How can a small helical protein hold a surface where greasy side chains lie among charges and amides? This site on CcmA, the cytochrome c biogenesis heme-transporting ATPase from Gilvimarinus, mixes tryptophan, leucine and proline with lysine, arginine, glutamate and glutamine. A binder must cover the nonpolar parts while finding partners for any polar groups it buries.

Target sequence: MSEPLLTLENLSCERDGRTLFSGVHYTCNRGTLLQIVGFNGAGKTTLLHTLAGLLPASSGTVLWRGQPAHRQRQAFYQELLYLGHQVPVKPQLSVRENLLWLGALNPPATEAAIAEALAEVDLAGFEDSPSYALSAGQKRRVLLAQLYLSRATLWILDEPFTAIDKAGVQKLEAAMACHAAKGGVVLFTSHQPLAMAEFSILDLSAYQTPQEFADA

Starting binder, 64 residues: SRSNVMSDEQYEVAKRVMRELLAEFGIDADSVDEEIESLVSDPEVLLALRQLDIAIQQYEEANQ

Here is the predicted structure of the unmutated complex.
């Protein structure tokens, strides 16, 4: 049946001395597709950064496969694909080199796999192109190509639908649903409505003080 | 190693990334070339480099 993969136990996070949310409990079993929701400033990106190990939690624990993630860092980060807001494409590297760097914690992708992934994001033939020559939209597609290369069980996707057309959104939603159907876990944020029929919601607004955001 | 074997191309890319990062902190990467060669092959160092790379990008974003 379902197996718990990611567990948030009493998780709290702060930013600039202000509590963004506190006391979050959530269990993601195999097959979980979870949208993190909340108003701007509710701590969505901070939560995703904390889960990806970029920021410490102020209290609570992140468990991976039943054990604290911080006590198994190599194993956890080999199973994690993190796609943030920013497009971390290095301009002096080729498209192929960027994909190899972004996947460096895992076995190297084959040339055939890279070609297939680039075709999925409409960048077929761009393997050897220098990344500084790409448009902003093309750089975004290089980042998204990771979804088709990754062997990671846990996907953490911060606004992955930004700046892609409707056909691209549909492909990305299908990739996310397929990953969950194969027993993976997907956590994501989005500002736009989704066509996917079955996903769970974690609403950070339930875990914070609304007054801190009324003045923004 | 405890991680999967890097391809030669991945290894060369990791070295280039480390050299660029050192230069951003004012360290002459040519003066530590042999150290870079051995360090990027260590899985724990590679993880730290990946996380630092991401963190720097988030810092630059926050300080527009």
């Amino acid at each position: 049946m379902s197996e718990p993969l990611l567990t948030l136990e009493n998780l709290s996070c702060e930013r600039d001395g202000r509590t963004l949310f506190s006391g979050v409990h959530y269990t993601c079993n195999r097959g979980t597709l979870l949208q993190i929701v909340g108003f701007n400033g509710a701590g969505k990106t901070t939560l995703l950064h904390t889960l990806a190990g970029l920021l410490p939690a102020s209290s609570g624990t992140v468990l991976w496969r039943g054990q604290p993630a911080h006590r198994q860092r190599q194993a956890f980060y080999q199973e994690l694909l993190y796609l943030g807001h920013q497009v971390p494409v290095k301009p002096q590297l080729s498209v192929r080199e960027n994909l190899l760097w972004l996947g460096a914690l895992n076995p190297p992708a084959t040339e055939a796999a890279i070609a297939e992934a680039l075709a999925e994001v409409d960048l077929a033939g761009f393997e050897d192109s220098p990344s500084y020559a790409l448009s902003a939209g093309q750089k975004r597609r290089v980042l998204l190509a990771q979804l088709y290369l990754s062997r990671a069980t846990l996907w953490i996707l911060d606004e992955p639908f930004t700046a892609i057309d409707k056909a691209g959104v549909q492909k990305l939603e299908a990739a996310m649903a397929c990953h969950a159907a194969k027993g993976g876990v997907v956590l994501f944020t989005s500002h736009q409505p989704l066509a996917m029929a079955e996903f769970s919601i974690l609403d950070l607004s339930a875990y914070q003080t609304p007054q801190e955001f009324a003045d923004a | 190693s405890r991680s999967n074997v890097m391809s030669d191309e991945q290894y060369e890319v990791a070295k280039r990334v480390m050299r660029e990062l050192l230069a951003e902190f004012g360290i002459d990467a040519d003066s530590v070339d042999e150290e870079i060669e051995s360090l990027v092959s260590d899985p724990e160092v590679l993880l730290a480099l990946r996380q630092l790379d991401i963190a720097i990008q988030q810092y630059e974003e926050a300080n527009q």

Nothing here has been made or tested; structures and binding effects alike are predicted. The starting binder meets the target with its N-terminal loop and helices 1 and 3, both of which touch the target's W101. Each step alters the baseline, the best design so far.

Step 1 is S3→L/L46→Y, which is predicted to perform far worse against the target than the baseline. The binder's S3 has no steady contact, but L46, in helix 3, rests against the target's W101, A104 and L105. The variant has no reliable pose. Tyrosine may be too bulky or polar for this patch, though its effect cannot be separated from that of L3.

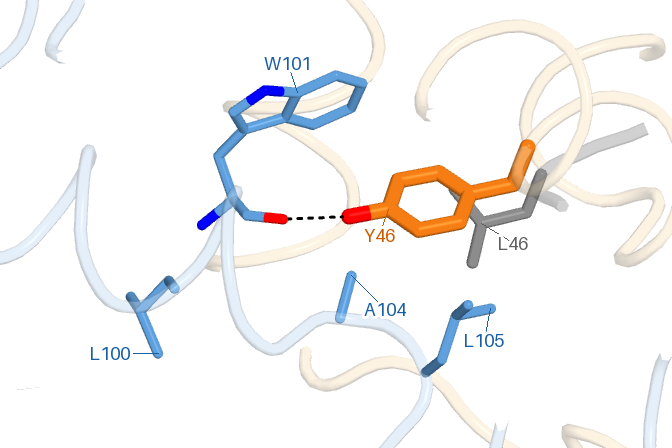
L46→Y near target L100, W101, A104 and L105, with the old side chain gray, the new one orange and target residues blue. In every panel, a dashed line is a polar contact in that particular model; the text goes by what most predictions agree on, which may be fewer bonds.

Step 2, R16→L/E44→F/Q58→V, is expected to impair binding severely. In the baseline, R16 of helix 1 forms a salt bridge with target E97 and a hydrogen bond to the Q92 backbone. In helix 3, E44 touches target Q74 and Q58 hydrogen-bonds to target H49. The nonpolar replacements cannot make such bonds, which may be why no convincing complex emerges.

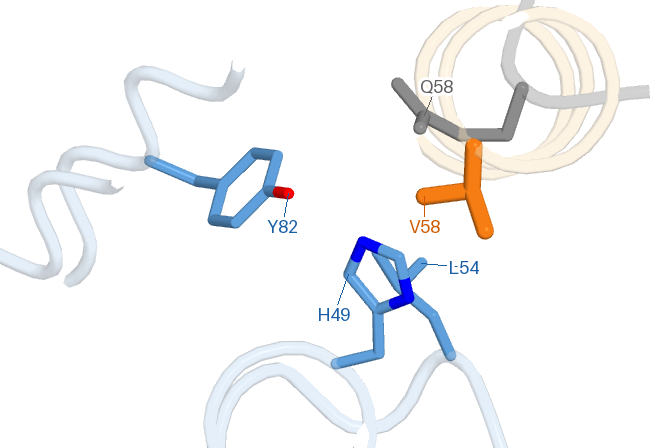
Q58→V beside target H49, L54 and Y82.

For step 3, R16→V/E20→P/L49→I, the computed effect on binding is strongly unfavorable, and the pose is unresolved. Valine removes the charge that pairs with target E97. Proline, replacing a glutamate that only grazes target Q92, may distort helix 1. Isoleucine changes the shape of a helix 3 side chain lying against target W101. Any of these could be responsible.

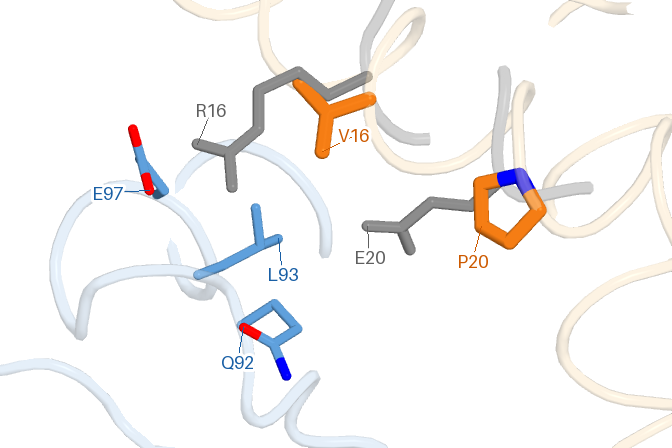
R16→V and E20→P with target Q92, L93 and E97.

In simulations of the complex, step 4, S7→N/E20→L/S38→A, is predicted to bind more favorably and becomes the baseline. L20 settles against target Q92, which glutamate hardly reached. Loop residue 7 keeps its contact with target P108, and residue 38, in helix 2, stays clear of the target. Elsewhere, the binder's L46 loses target A104, and Q51 loses its hydrogen bond to target R73. The leucine packing is a plausible source of the gain, although alanine may also steady helix 2.

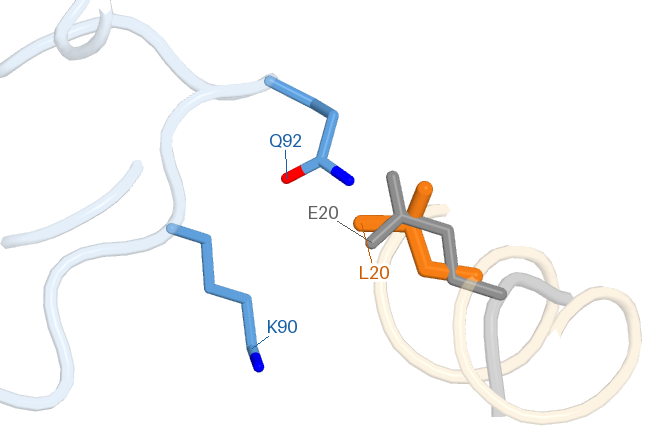
E20→L beside target K90 and Q92.

The binder bearing L20→V/E44→I/L46→M, step 5, is expected to stick far worse than the baseline, and it cannot be placed with confidence. Valine has less reach toward target Q92 and suits a helix less well than leucine. Isoleucine cannot form the salt bridge that E44 now makes with target R73. Methionine puts a more flexible chain where leucine meets target W101 and L105.

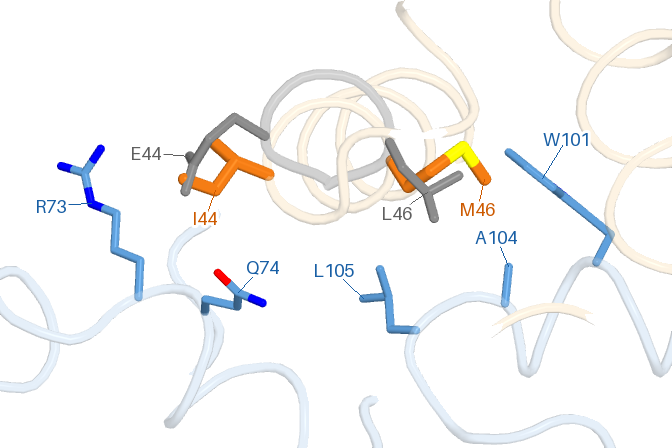
L46→M and E44→I among target R73, Q74, W101, A104 and L105.

Step 6, P43→L/L47→R/I54→A, shows much poorer predicted binding. All three positions are in helix 3. L43 touches target Q74 but lacks the backbone hydrogen bond made at P43. R47 keeps target Q74, Y77 and L105 but loses R73, perhaps through charge repulsion. A54 scarcely reaches target L54 and gives up Y82, both of which isoleucine covered. The binder's Q10 and Q51 also lose hydrogen bonds to the target backbone, suggesting a widely loosened interface.

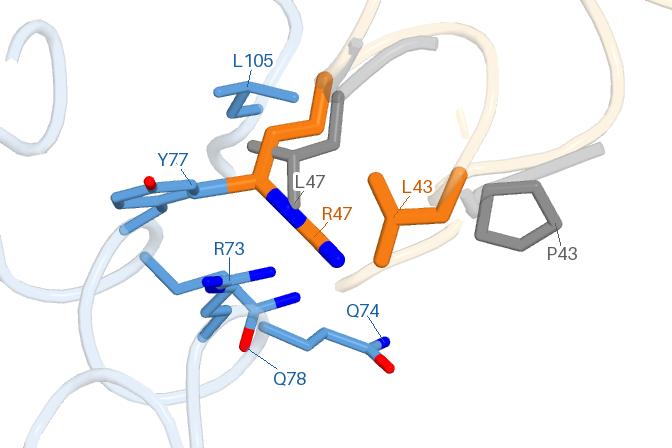
L47→R and P43→L near target R73, Q74, Y77, Q78 and L105.

Step 7, L20→F/E44→A/I54→V, is predicted to perform on par with the baseline, which stays. F20 extends beyond target Q92 to K90 and L93. A44 gives up the salt bridge to target R73 and touches Y82, while V54 leaves target L54 and Y82 for Q74. The binder adopts a different pose, so the tie says little about how these residues would fare in the baseline arrangement.

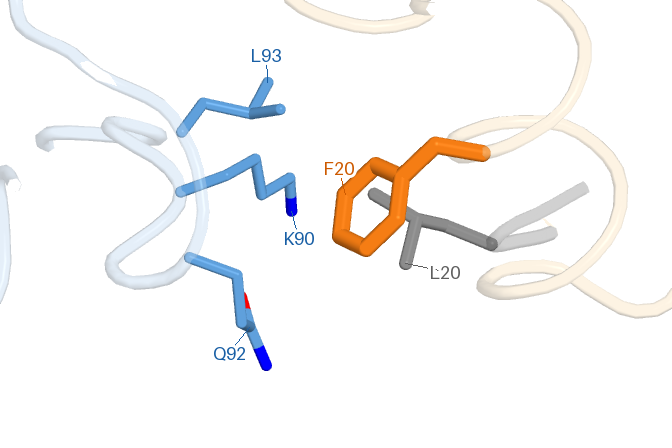
L20→F with target K90, Q92 and L93.

Step 8, L49→R/Q57→E, greatly weakens modelled binding, leaving no dependable pose. In the baseline, the binder's L49 lies on target W101 and Q57 on target P88. Both substitutions bring charge to largely nonpolar contacts, where shedding water would be costly, though either alone might explain the result.

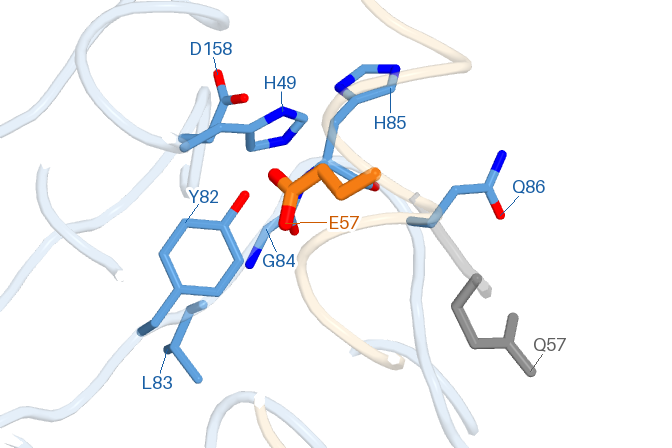
Q57→E, laid onto the earlier design's pose, near target Y82, H85, Q86 and D158.

For step 9, N4→F/V5→G, the computed effect is favorable, and this variant becomes the baseline. N4 has no steady contact by now, whereas F4 lies against target Q78 and L105. Valine only brushed target residues 104 to 108, and glycine still skims P107 and P108. The binder's Q10 trades hydrogen bonds to the target's L100 and G103 backbone for one to the N106 backbone, and P43 loses its bond to target Q74. The ring probably adds useful buried surface, and glycine may let the loop accommodate it.

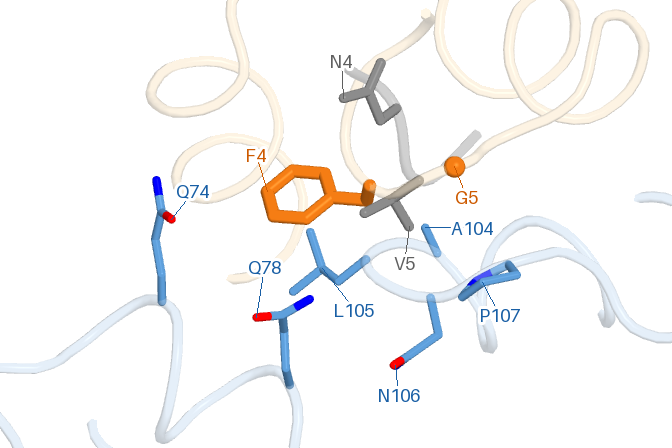
V5→G and N4→F near target Q78, L105, N106 and P107.

Step 10, S3→P/M18→A/Q57→A, is predicted to bind more favorably than the baseline and is carried forward. Residues 3 and 18 make no steady target contact before or after, and A57 still meets target P88. The binder's Q10 regains its bonds to the L100 and G103 backbone and E44 gains packing against target Q74, while L49 eases off target W101 and Q58 off Y82. Contacts at the substituted positions do not explain the gain; a stiffer loop or steadier helices might.

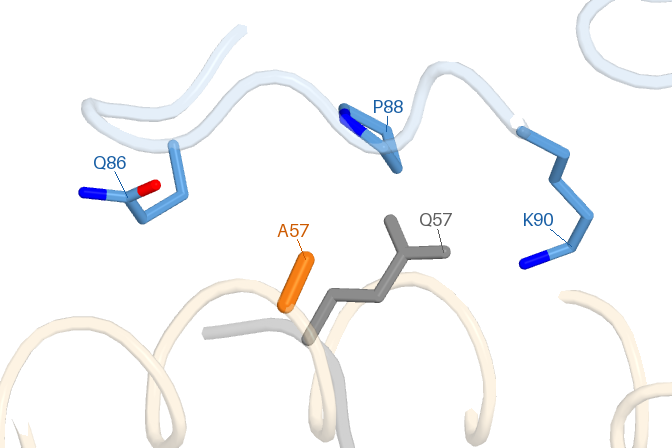
Q57→A beside target Q86, P88 and K90.

The binder bearing N7→V/A14→Y/E61→N, step 11, is expected to stick less well than the baseline. V7 leaves target P108 and only skims A109. Y14, in helix 1, adds target L105 to its W101 contact, and N61, in helix 3, adds a hydrogen bond to target Q86. The binder's V13 gains target L100, but Q51 loses its bond to the A52 backbone. The losses may outweigh the additions, or tyrosine may crowd a space suited to alanine.

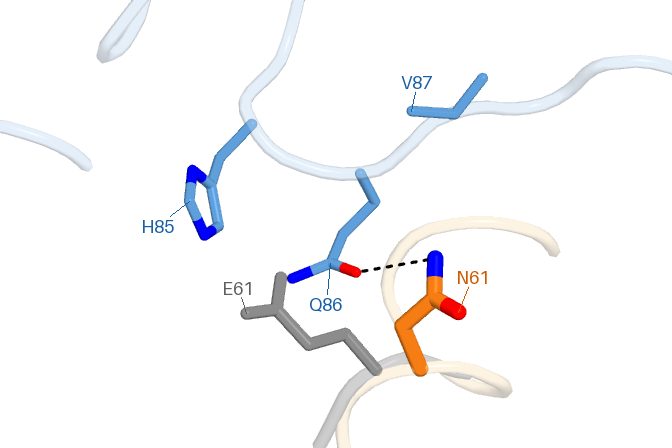
E61→N near target H85, Q86 and V87.

Step 12, F4→Y/Q10→G/V13→I, shows essentially unchanged predicted binding, and the baseline stands. Y4 keeps target Q78 and L105 and adds Q74. G10 loses all of glutamine's hydrogen bonds and its packing against target L100 and P108. I13 keeps target E97 and exchanges W101 for L100. Either Q10 matters less than its contacts suggest, or the other substitutions compensate.

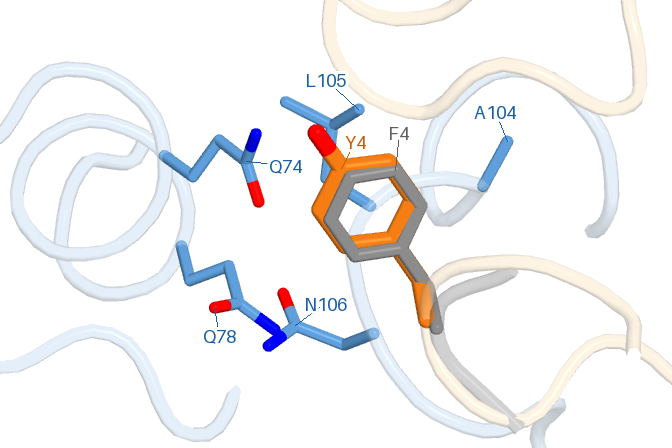
F4→Y with target Q74, Q78 and L105.

Step 13, E44→R/L49→Y/D53→A, is predicted to perform far worse than the baseline and yields no trustworthy pose. Arginine puts a positive charge where E44 pairs with target R73 and hydrogen-bonds to Q74. Alanine removes the helix 3 carboxylate that bonds to both K90 and W101 of the target. Tyrosine enlarges a residue that now only grazes W101. The disrupted charge pairs are likely causes, but neither is tested alone.

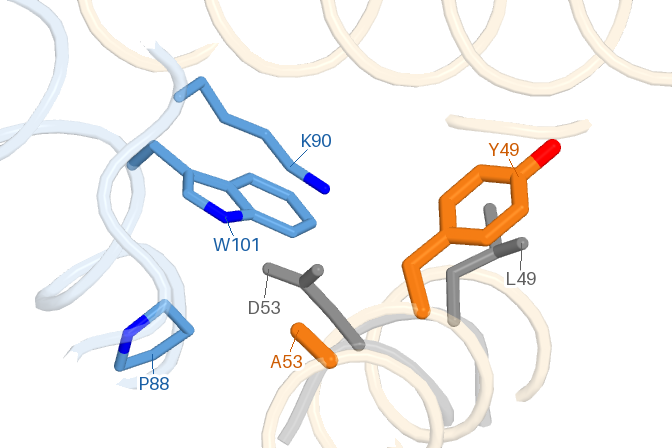
D53→A and L49→Y near target P88, K90 and W101.

Step 14, E9→N/R16→K/V17→A, all in helix 1, is expected to make little difference to binding and is not kept. N9 has only a faint contact with target L100, against which glutamate packed. K16 loses the bond to the target's Q92 backbone but keeps the E97 salt bridge and touches L93. A17 still reaches target K90 and W101. The binder's V13 and L20 pick up target L100 and L93, respectively. Given the leucine and valine results, positive charge looks like the useful feature at position 16.

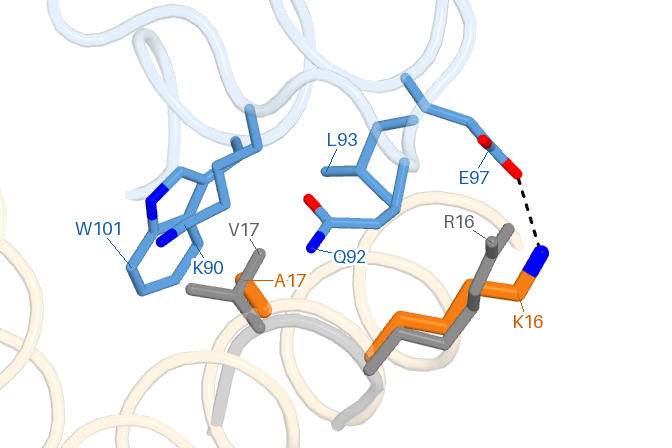
R16→K and V17→A with target K90, Q92, L93, E97 and W101.

For step 15, F4→H/E9→D/V17→I, the computed effect is strongly unfavorable. H4 holds neither of phenylalanine's target partners, Q78 and L105. D9 hardly reaches target L100, while I17 adds L93 to K90 and W101. The binder's M6 loses target A104 and E44 loses Q74, although P43 regains its bond to Q74 and L46 regains L105. Since N9 also loosens the L100 contact in a neutral variant, the detached loop is the likelier cause, though aspartate's charge or isoleucine's bulk could contribute.

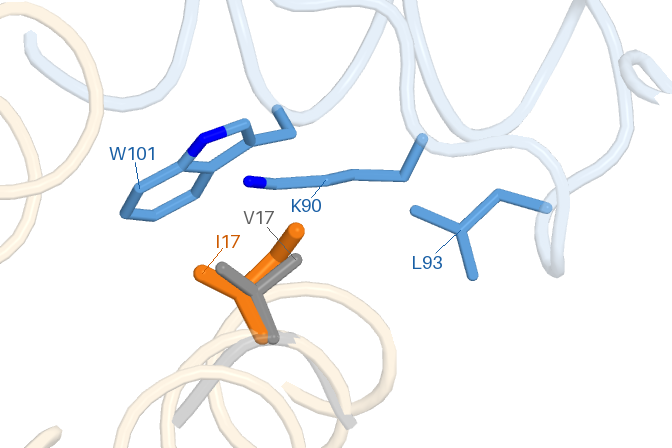
V17→I beside target K90, L93 and W101.

The best design overall comes from step 10 and carries S3→P/N4→F/V5→G/S7→N/M18→A/E20→L/S38→A/Q57→A. It is predicted to bind far better than the starting binder, with a confidently modelled interface.

Final binder: SRPFGMNDEQYEVAKRVARLLLAEFGIDADSVDEEIEALVSDPEVLLALRQLDIAIAQYEEANQ

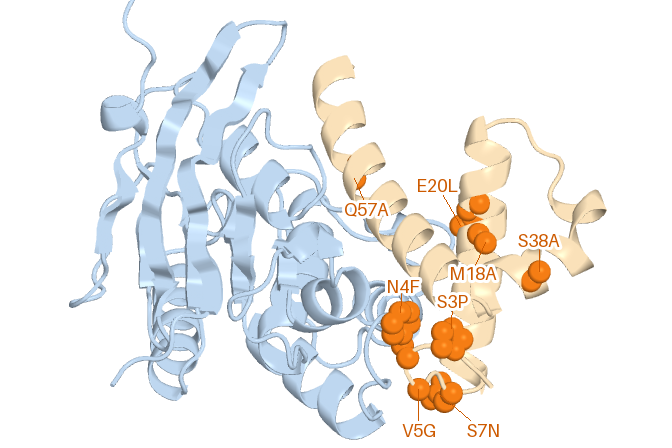
The whole final complex, with the target pale blue, the binder pale orange and side chains that differ from the start as orange spheres.

The predictions favor a binder that surrounds target W101 with aliphatic side chains, here V13, A14, V17 and L46, together with the long chain of R50, which also bonds to the target's L102 backbone. At the edges they favor phenylalanine or tyrosine at binder position 4 against target Q78 and L105, leucine at 20 against Q92, leucine at 47 against Y77 and L105, isoleucine at 54 against target L54 and Y82, and alanine at 57 against P88.

They also favor complementary charges: arginine or lysine at binder position 16 for target E97, aspartate at 53 for K90 and, in this pose, glutamate at 44 for R73. The modelled results argue against removing or reversing those charges, adding charge at 47, 49 or 57, replacing the leucines at 46 and 49, or using histidine at 4 or proline or valine at 20. Every step changes several residues together, so each single-position preference remains an inference.